# Interface swaps in a nanobody against a DUF3299 protein

A phenylalanine in a short helix marks this site on the DUF3299 domain-containing protein from Imperialibacter, offering a binder both an aromatic ring and an accessible backbone.

Target: MLQLVLGFALFVSPLQSPSLWKVFEGVRFESKYIDEEKASFYIPQFDDGLLQMDGKKYIIKGYYLPIDLSPKGIVLSRYPMATCFFCGEAGPESVMMIFPTEKLEGLKMDDELTFEGTLKLNDDDVYQLSFILTDAKRL

Starting nanobody: EVQLVESGGGLVQPGRSLTLSCAASGFFFHREPYGWYRQAPGKQRELVAAIGPEVPGMADSVKGRFTISRDNAKNSIYLQMNSLRPEDTALYYCAAMQLNRKGTMYWGQGTQVTVSS

A model of the two together, with the target as the first chain:
């Protein structure tokens, strides 16, 4: 009896950390002029803690946005379309590019989706989102 | 500086079709995603269709019946609107979705579409 109760306590997932969105809230974006583009861009400034997360697996839940930024990727948002980054209501830390391992079909705006995948931080391609999840499996 | 000018709106009967055009000027047309939004009186602006820089030719709208396309040679974005209904009556805006630029989205001034018998 007592050992079975302790067995249940040991099954708490190590992935129960603060939401990945909450981690992204702490990322500062600084304006930098890019000579090749002749324009200024918001460039994320990743600290050492966040850089150590790069290349590791995480779970994220968010809203599907039907914005086709890439042929094989989908856009996941912390907020529904009406209050999201692409409507000017939230910052760049609230959106993430997801590259699923399998093609997803039948997705509708604001569907809530959960993915597990490998975090990729982007601070050098100004035409891509700053946060990317690769090899992402829909849970 | 990005400038967006919509055209092609007007009064049309239900069930008819209409093509909206958006002429863009600026350095980054082919590298930016674009969208069509609409706003009816007293309502929030809503996304109608969006197209990314890597999407070839055309994409379907989030609401159905409409298709967004881009022509990089003409720096132009189009919205093909089919099977129009009175509830499609709105001011339609072209927008450049500036992913990682300082500032927010760039909006055109809009073109009115009125669907009425």

That residue, target Phe86, initially lies against binder Met97, Leu99 and Met105 in CDR3. CDR3 also meets the target strand at Phe41 and Tyr42, while CDR2 follows the target loop around Asp68. Numbering is sequential along each chain and follows no antibody scheme. All structures and effects come from computed predictions, with nothing measured. Each mutant is built on, and compared with, the working design, meaning the best so far.

## CDR2 and neighboring loops

P33R+I51L+E54R gives a large predicted loss. Beforehand, binder Pro33 rests on target Leu69, Glu54 on target Pro71, and Ile51 only grazes target Asp68. The mutant cannot be placed reliably, so contacts cannot show which swap is responsible.

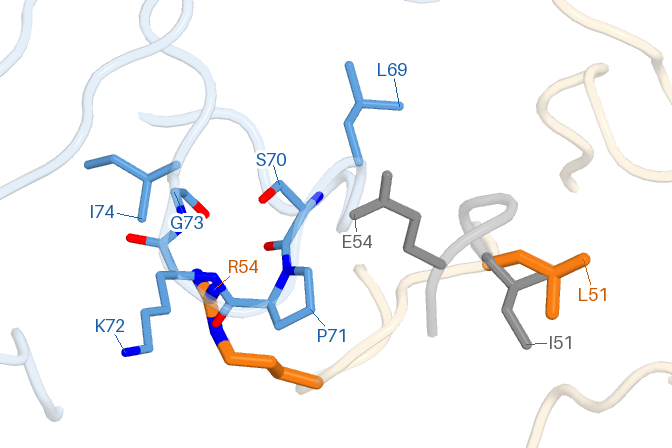
E54R and I51L laid onto the earlier pose near target Leu69, Ser70 and Pro71, with old side chains gray, new ones orange and the target blue. In every panel, a dashed line is a polar contact in that particular model; some don't hold up in repeat predictions, and the text doesn't count them.

P56K is computed to be unfavorable. Binder Pro56 has no consistent target partner, and the lysine version has an uncertain pose, leaving the loss unexplained by contacts.

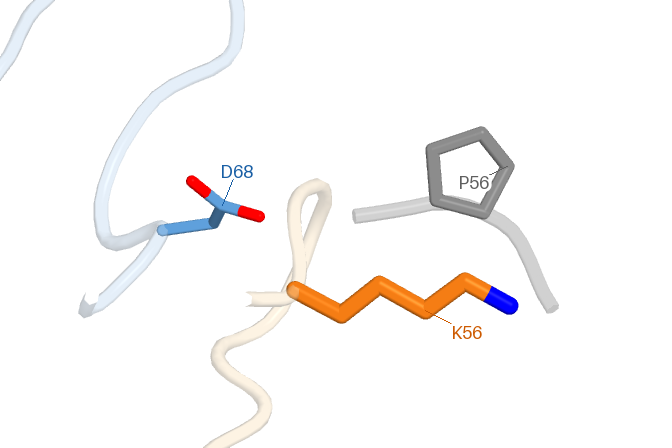
P56K laid onto the earlier pose near target Asp68.

P53F+K102P is predicted to bind more tightly and becomes the working design. Where binder Pro53 only brushes target Leu69, Phe53 lies along Leu69, Ser70 and Pro71 and forms a backbone-to-backbone hydrogen bond with Asp68. Replacing proline frees a backbone NH and adds a broad ring, which may suit this loop. At binder position 102, contact shifts from target Tyr42 to Ser40 and Phe41. Neither swap can be credited alone.

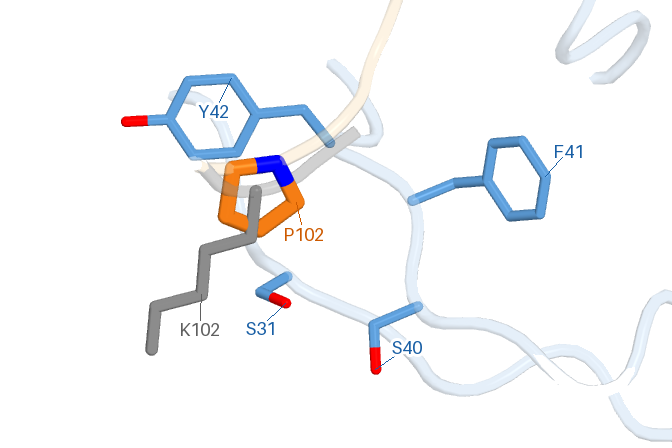
K102P beside target Ser40, Phe41 and Tyr42.

## The Asp68 loop and the Phe41 strand

V55N+N100R+M105E leaves predicted binding about the same and is not kept. Binder Asn55 preserves valine's backbone hydrogen bond to target Asp68. Binder Asn100 bonds to the backbone of target Tyr42, Val126 and Gln128, whereas arginine bonds to that of Asp125 and Gln128. Binder Glu105 gives up methionine's contact with target Phe86. Opposing effects could be cancelling.

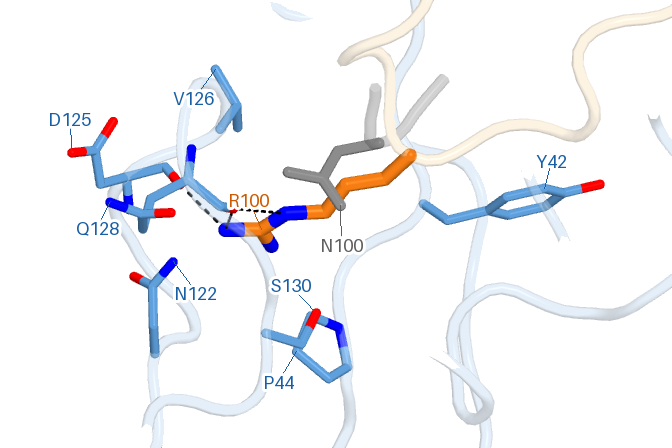
N100R among target Tyr42, Asp125, Val126 and Gln128.

For A50V+G57D, the result is a predicted loss. Both new side chains press on target Pro66, which their smaller predecessors only skim, and binder Asp60 gains a salt bridge with target Lys108. However, binder Phe53 leaves target Pro71 and Met97 leaves target Ile67, suggesting that the added bulk displaces other packing.

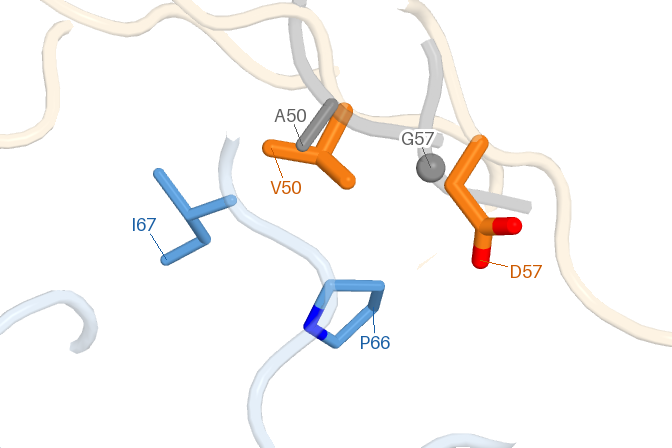
A50V and G57D beside target Pro66 and Ile67.

G52A+V55I+R101K is computed to be strongly unfavorable. In the working design, binder Gly52 sits near target Asp68 and the Val55 backbone bonds to it, while binder Arg101 bonds to the target Ser40 backbone and leans on Phe41. Although each swap is chemically mild, the mutant has no dependable pose, and the cause is unresolved.

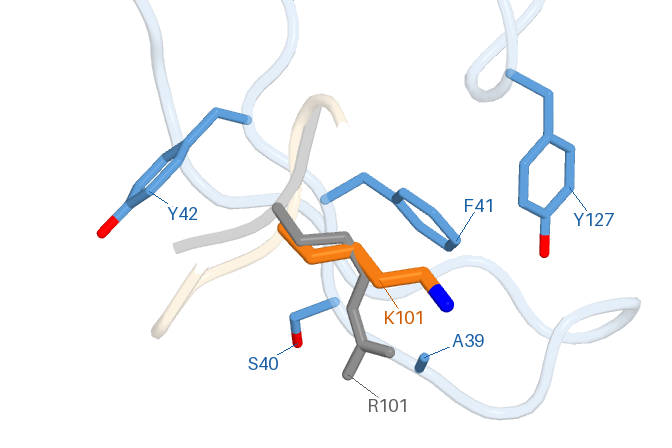
R101K near target Ala39, Ser40 and Phe41.

N100S is predicted to bind more weakly. The asparagine's hydrogen bonds to the backbone of target Tyr42, Val126 and Gln128 disappear, and serine rests against Phe41 instead. Serine is probably too short to reach the target loop around Gln128, as both asparagine and arginine can.

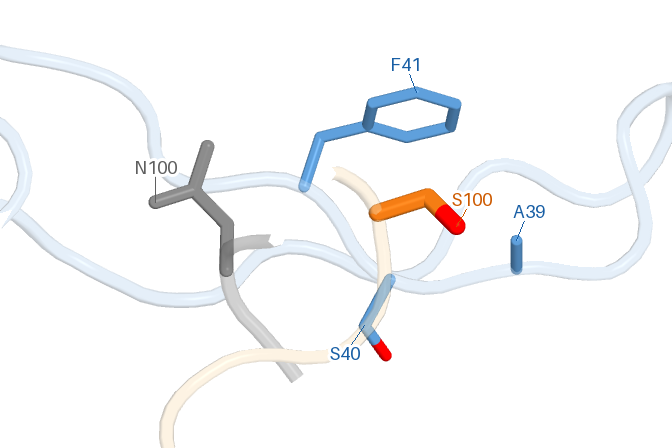
N100S near target Ala39, Ser40 and Phe41, with the old binder laid onto the new pose.

## The Phe86 helix and the Leu69 surface

L99M brings a predicted gain and is carried forward. Leucine contacts target Leu69, Phe86 and Leu129, while methionine here reaches Tyr127, Gln128 and Leu129. Next door, binder Gln98 gains packing against target Phe85 and a hydrogen bond to its backbone, although binder Tyr37 loses its bond to target Phe86. A flexible, unbranched side chain may fit this largely nonpolar surface more easily.

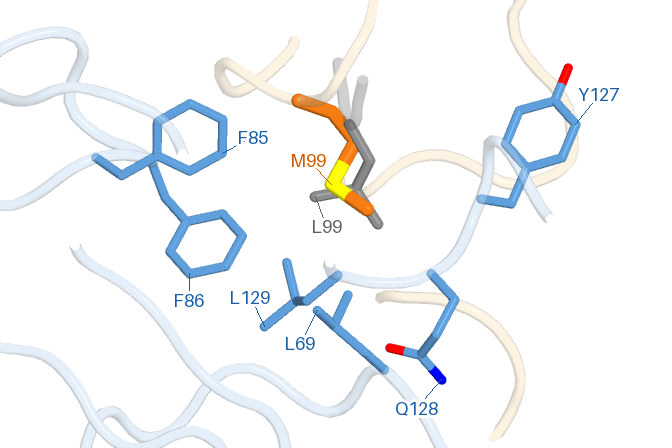
L99M among target Leu69, Phe86, Tyr127, Gln128 and Leu129.

With P33L+F53I, binding is predicted to weaken. Binder Leu33 keeps proline's contact with target Phe86 but trades Leu69 for Ile67. Binder Ile53 retains the backbone bond to target Asp68 and the Leu69 contact, adding Ser70. These local changes explain little, though binder Asn100 also loses its bond to target Gln128.

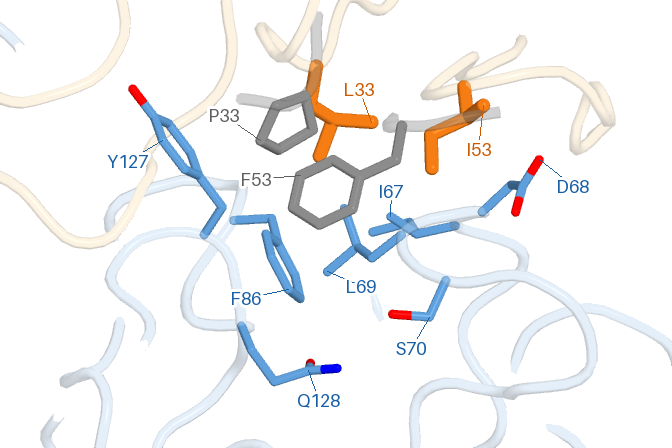
F53I and P33L near target Ile67, Asp68, Leu69 and Phe86.

G52K+F53W produces a large predicted loss. Binder Gly52 and Phe53 both pair with the backbone of target Asp68 in the working design, and the mutant has no reliable placement. So close an approach may leave little room for larger residues, but neither swap is tested alone.

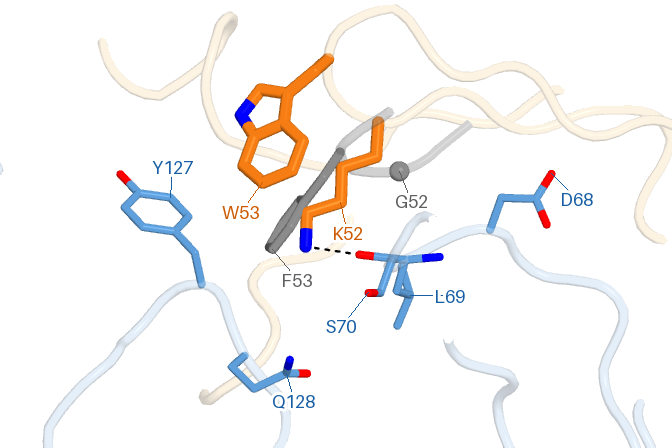
F53W and G52K near target Asp68, Leu69 and Ser70.

Q98H+M105G is computed to be unfavorable. Binder Gln98 hydrogen-bonds to the backbone of target Phe85, Phe86 and Ala90, whereas histidine merely brushes Phe85. Glycine also removes the contact of binder Met105 with target Phe86 and Cys87. Either the polar or the nonpolar loss could account for the result.

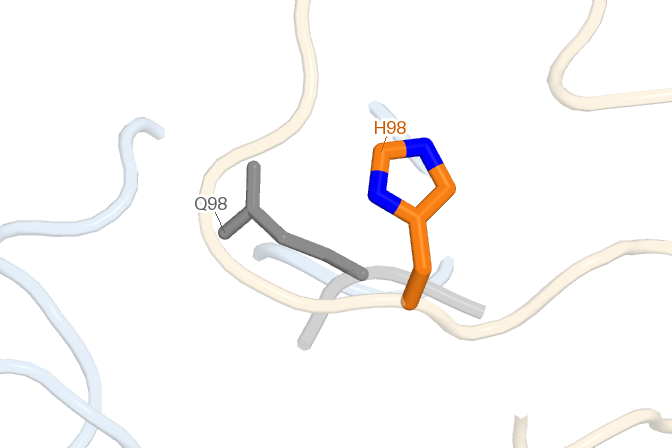
Q98H with the old binder laid onto the new pose and no target residue near enough to draw.

## The strand edge at Ser40

E32S+P56K+P102E is computed to be favorable, and all three swaps enter the working design. Binder Glu102 keeps proline's contacts with target Ser40 and Tyr42, adding a hydrogen bond to Ser31 and backbone pairing with Ser40. Binder Ser32 gives up glutamate's contact with target Tyr127, and Lys56 hardly reaches target Pro66. P56K alone is a predicted loss in the starting design, so its presence here does not show that it helps.

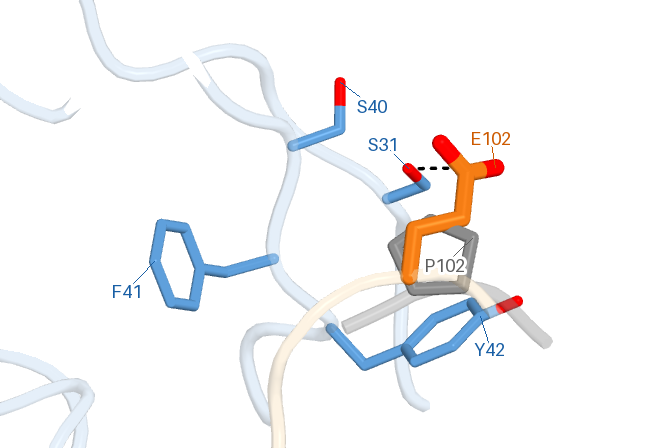
P102E beside target Ser31, Ser40 and Tyr42.

F28N+N100S+E102D is predicted to bind far more weakly. Binder Asn28 lacks phenylalanine's contact with target Tyr127, and Ser100 again forfeits the bonds to target Tyr42, Val126 and Gln128. The shorter binder Asp102 still pairs with target Ser40 and adds a backbone bond to Tyr42, but misses Ser31. N100S probably contributes, given its effect alone.

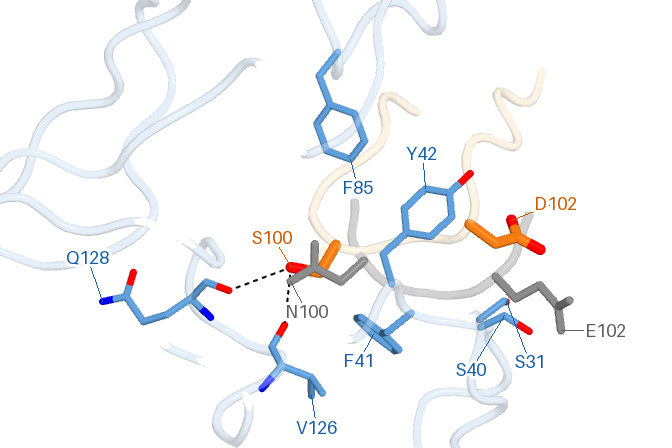
N100S and E102D near target Ser31, Ser40, Tyr42, Val126 and Gln128.

A predicted loss follows from E102P. Proline lies against target Ser40, Phe41 and Tyr42 without the bonds to Ser31 and Ser40, and binder Asn100 loses its bonds to target Val126 and Gln128. This single swap isolates the advantage of glutamate, plausibly because proline has neither a polar side chain nor a backbone NH to offer the strand.

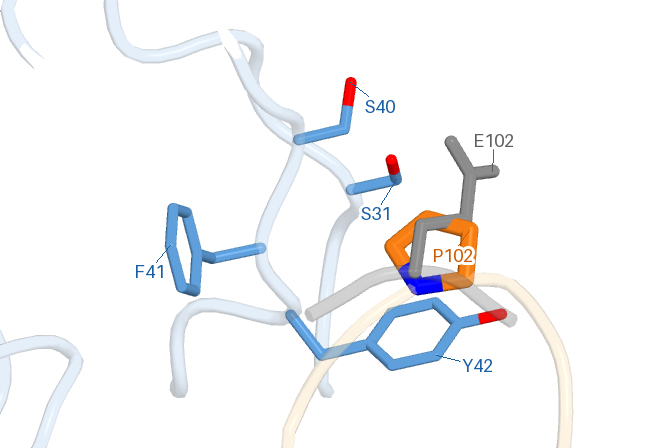
E102P beside target Ser31, Ser40, Phe41 and Tyr42.

## Packing around Phe86 and Phe41

M99L is computed to be strongly unfavorable. Methionine now spans target Leu69 and Phe86, whereas leucine contacts Phe86 and Leu129. Binder Gln98 also loses touch with target Gly88, and binder Lys63 approaches the like-charged target Lys108. The preference for methionine agrees with L99M, although these modest shifts do not fully explain its size.

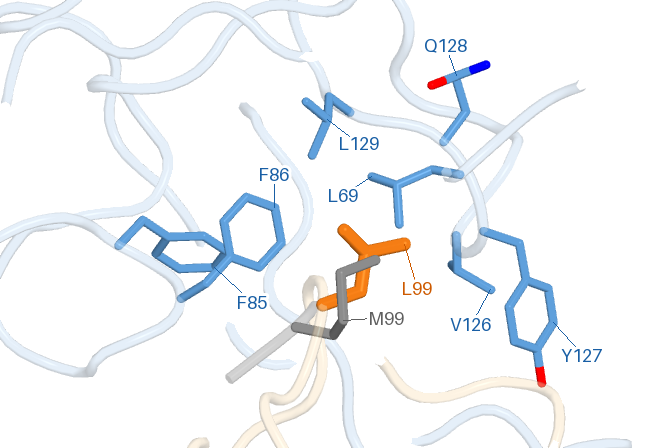
M99L among target Leu69, Phe86 and Leu129.

R101L leads to much weaker predicted binding. Arginine covers target Ala39 and Phe41, while leucine keeps only Phe41. Binder Gln98 also loses its bond to target Phe85 and its contact with Gly88, so arginine may help seat CDR3 as a whole.

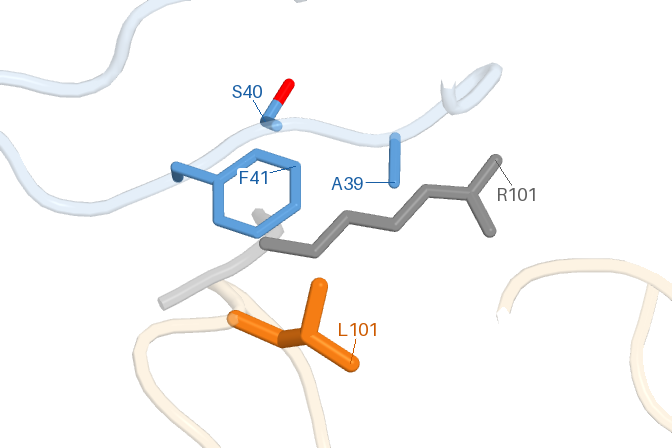
R101L beside target Ala39, Ser40 and Phe41.

F53G+K56T+M99V causes a large predicted loss. Binder Gly53 loses phenylalanine's bonds to target Asp68 and its packing against Pro71, and the short Val99 only skims target Leu69 and Phe86. Binder position 56 remains peripheral. New backbone bonds from binder Gly52 to target Pro66 and Asp68 apparently do not compensate.

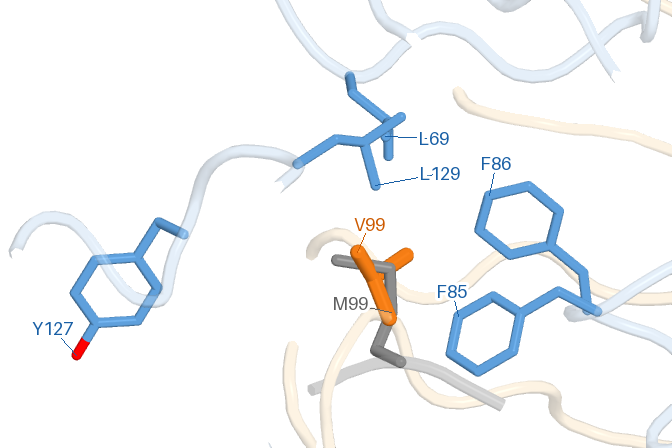
M99V near target Leu69, Phe85 and Phe86.

## The whole interface

The best design carries E32S+P53F+P56K+L99M+K102E and is predicted to bind far more tightly than the start, with a confidently modelled interface.

Its sequence: EVQLVESGGGLVQPGRSLTLSCAASGFFFHRSPYGWYRQAPGKQRELVAAIGFEVKGMADSVKGRFTISRDNAKNSIYLQMNSLRPEDTALYYCAAMQMNREGTMYWGQGTQVTVSS

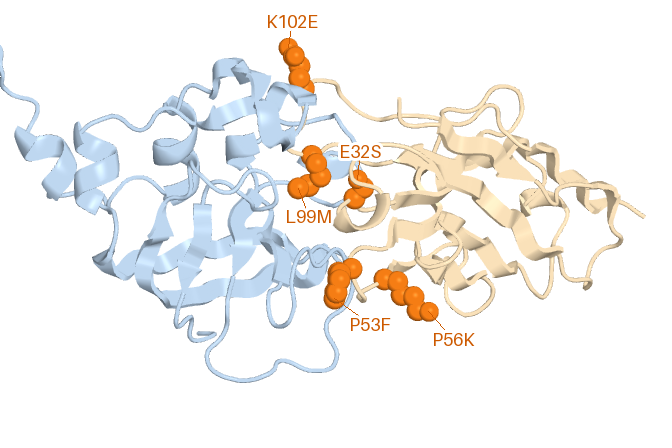
The final complex, with the target pale blue, the binder pale orange and side chains that differ from the start as orange spheres.

The predictions favor a binder that combines hydrogen bonds to the target's backbone with well-fitted nonpolar packing. Single swaps give the firmest support, all in CDR3: flexible Met99 against target Leu69 and Phe86, a polar residue such as Asn100 long enough to reach the target Gln128 loop, Arg101 across target Ala39 and Phe41, and Glu102 bonding to target Ser31 and Ser40.

Combined swaps suggest, less firmly, keeping the amide of binder Gln98 at the target Phe86 helix, and small Gly52 with aromatic Phe53 along the target Asp68 loop. On the binder, the predictions disfavor leucine at 99 or 101, serine at 100 and proline in place of Glu102, and possibly valine at 99 and added bulk at 50, 52 and 57.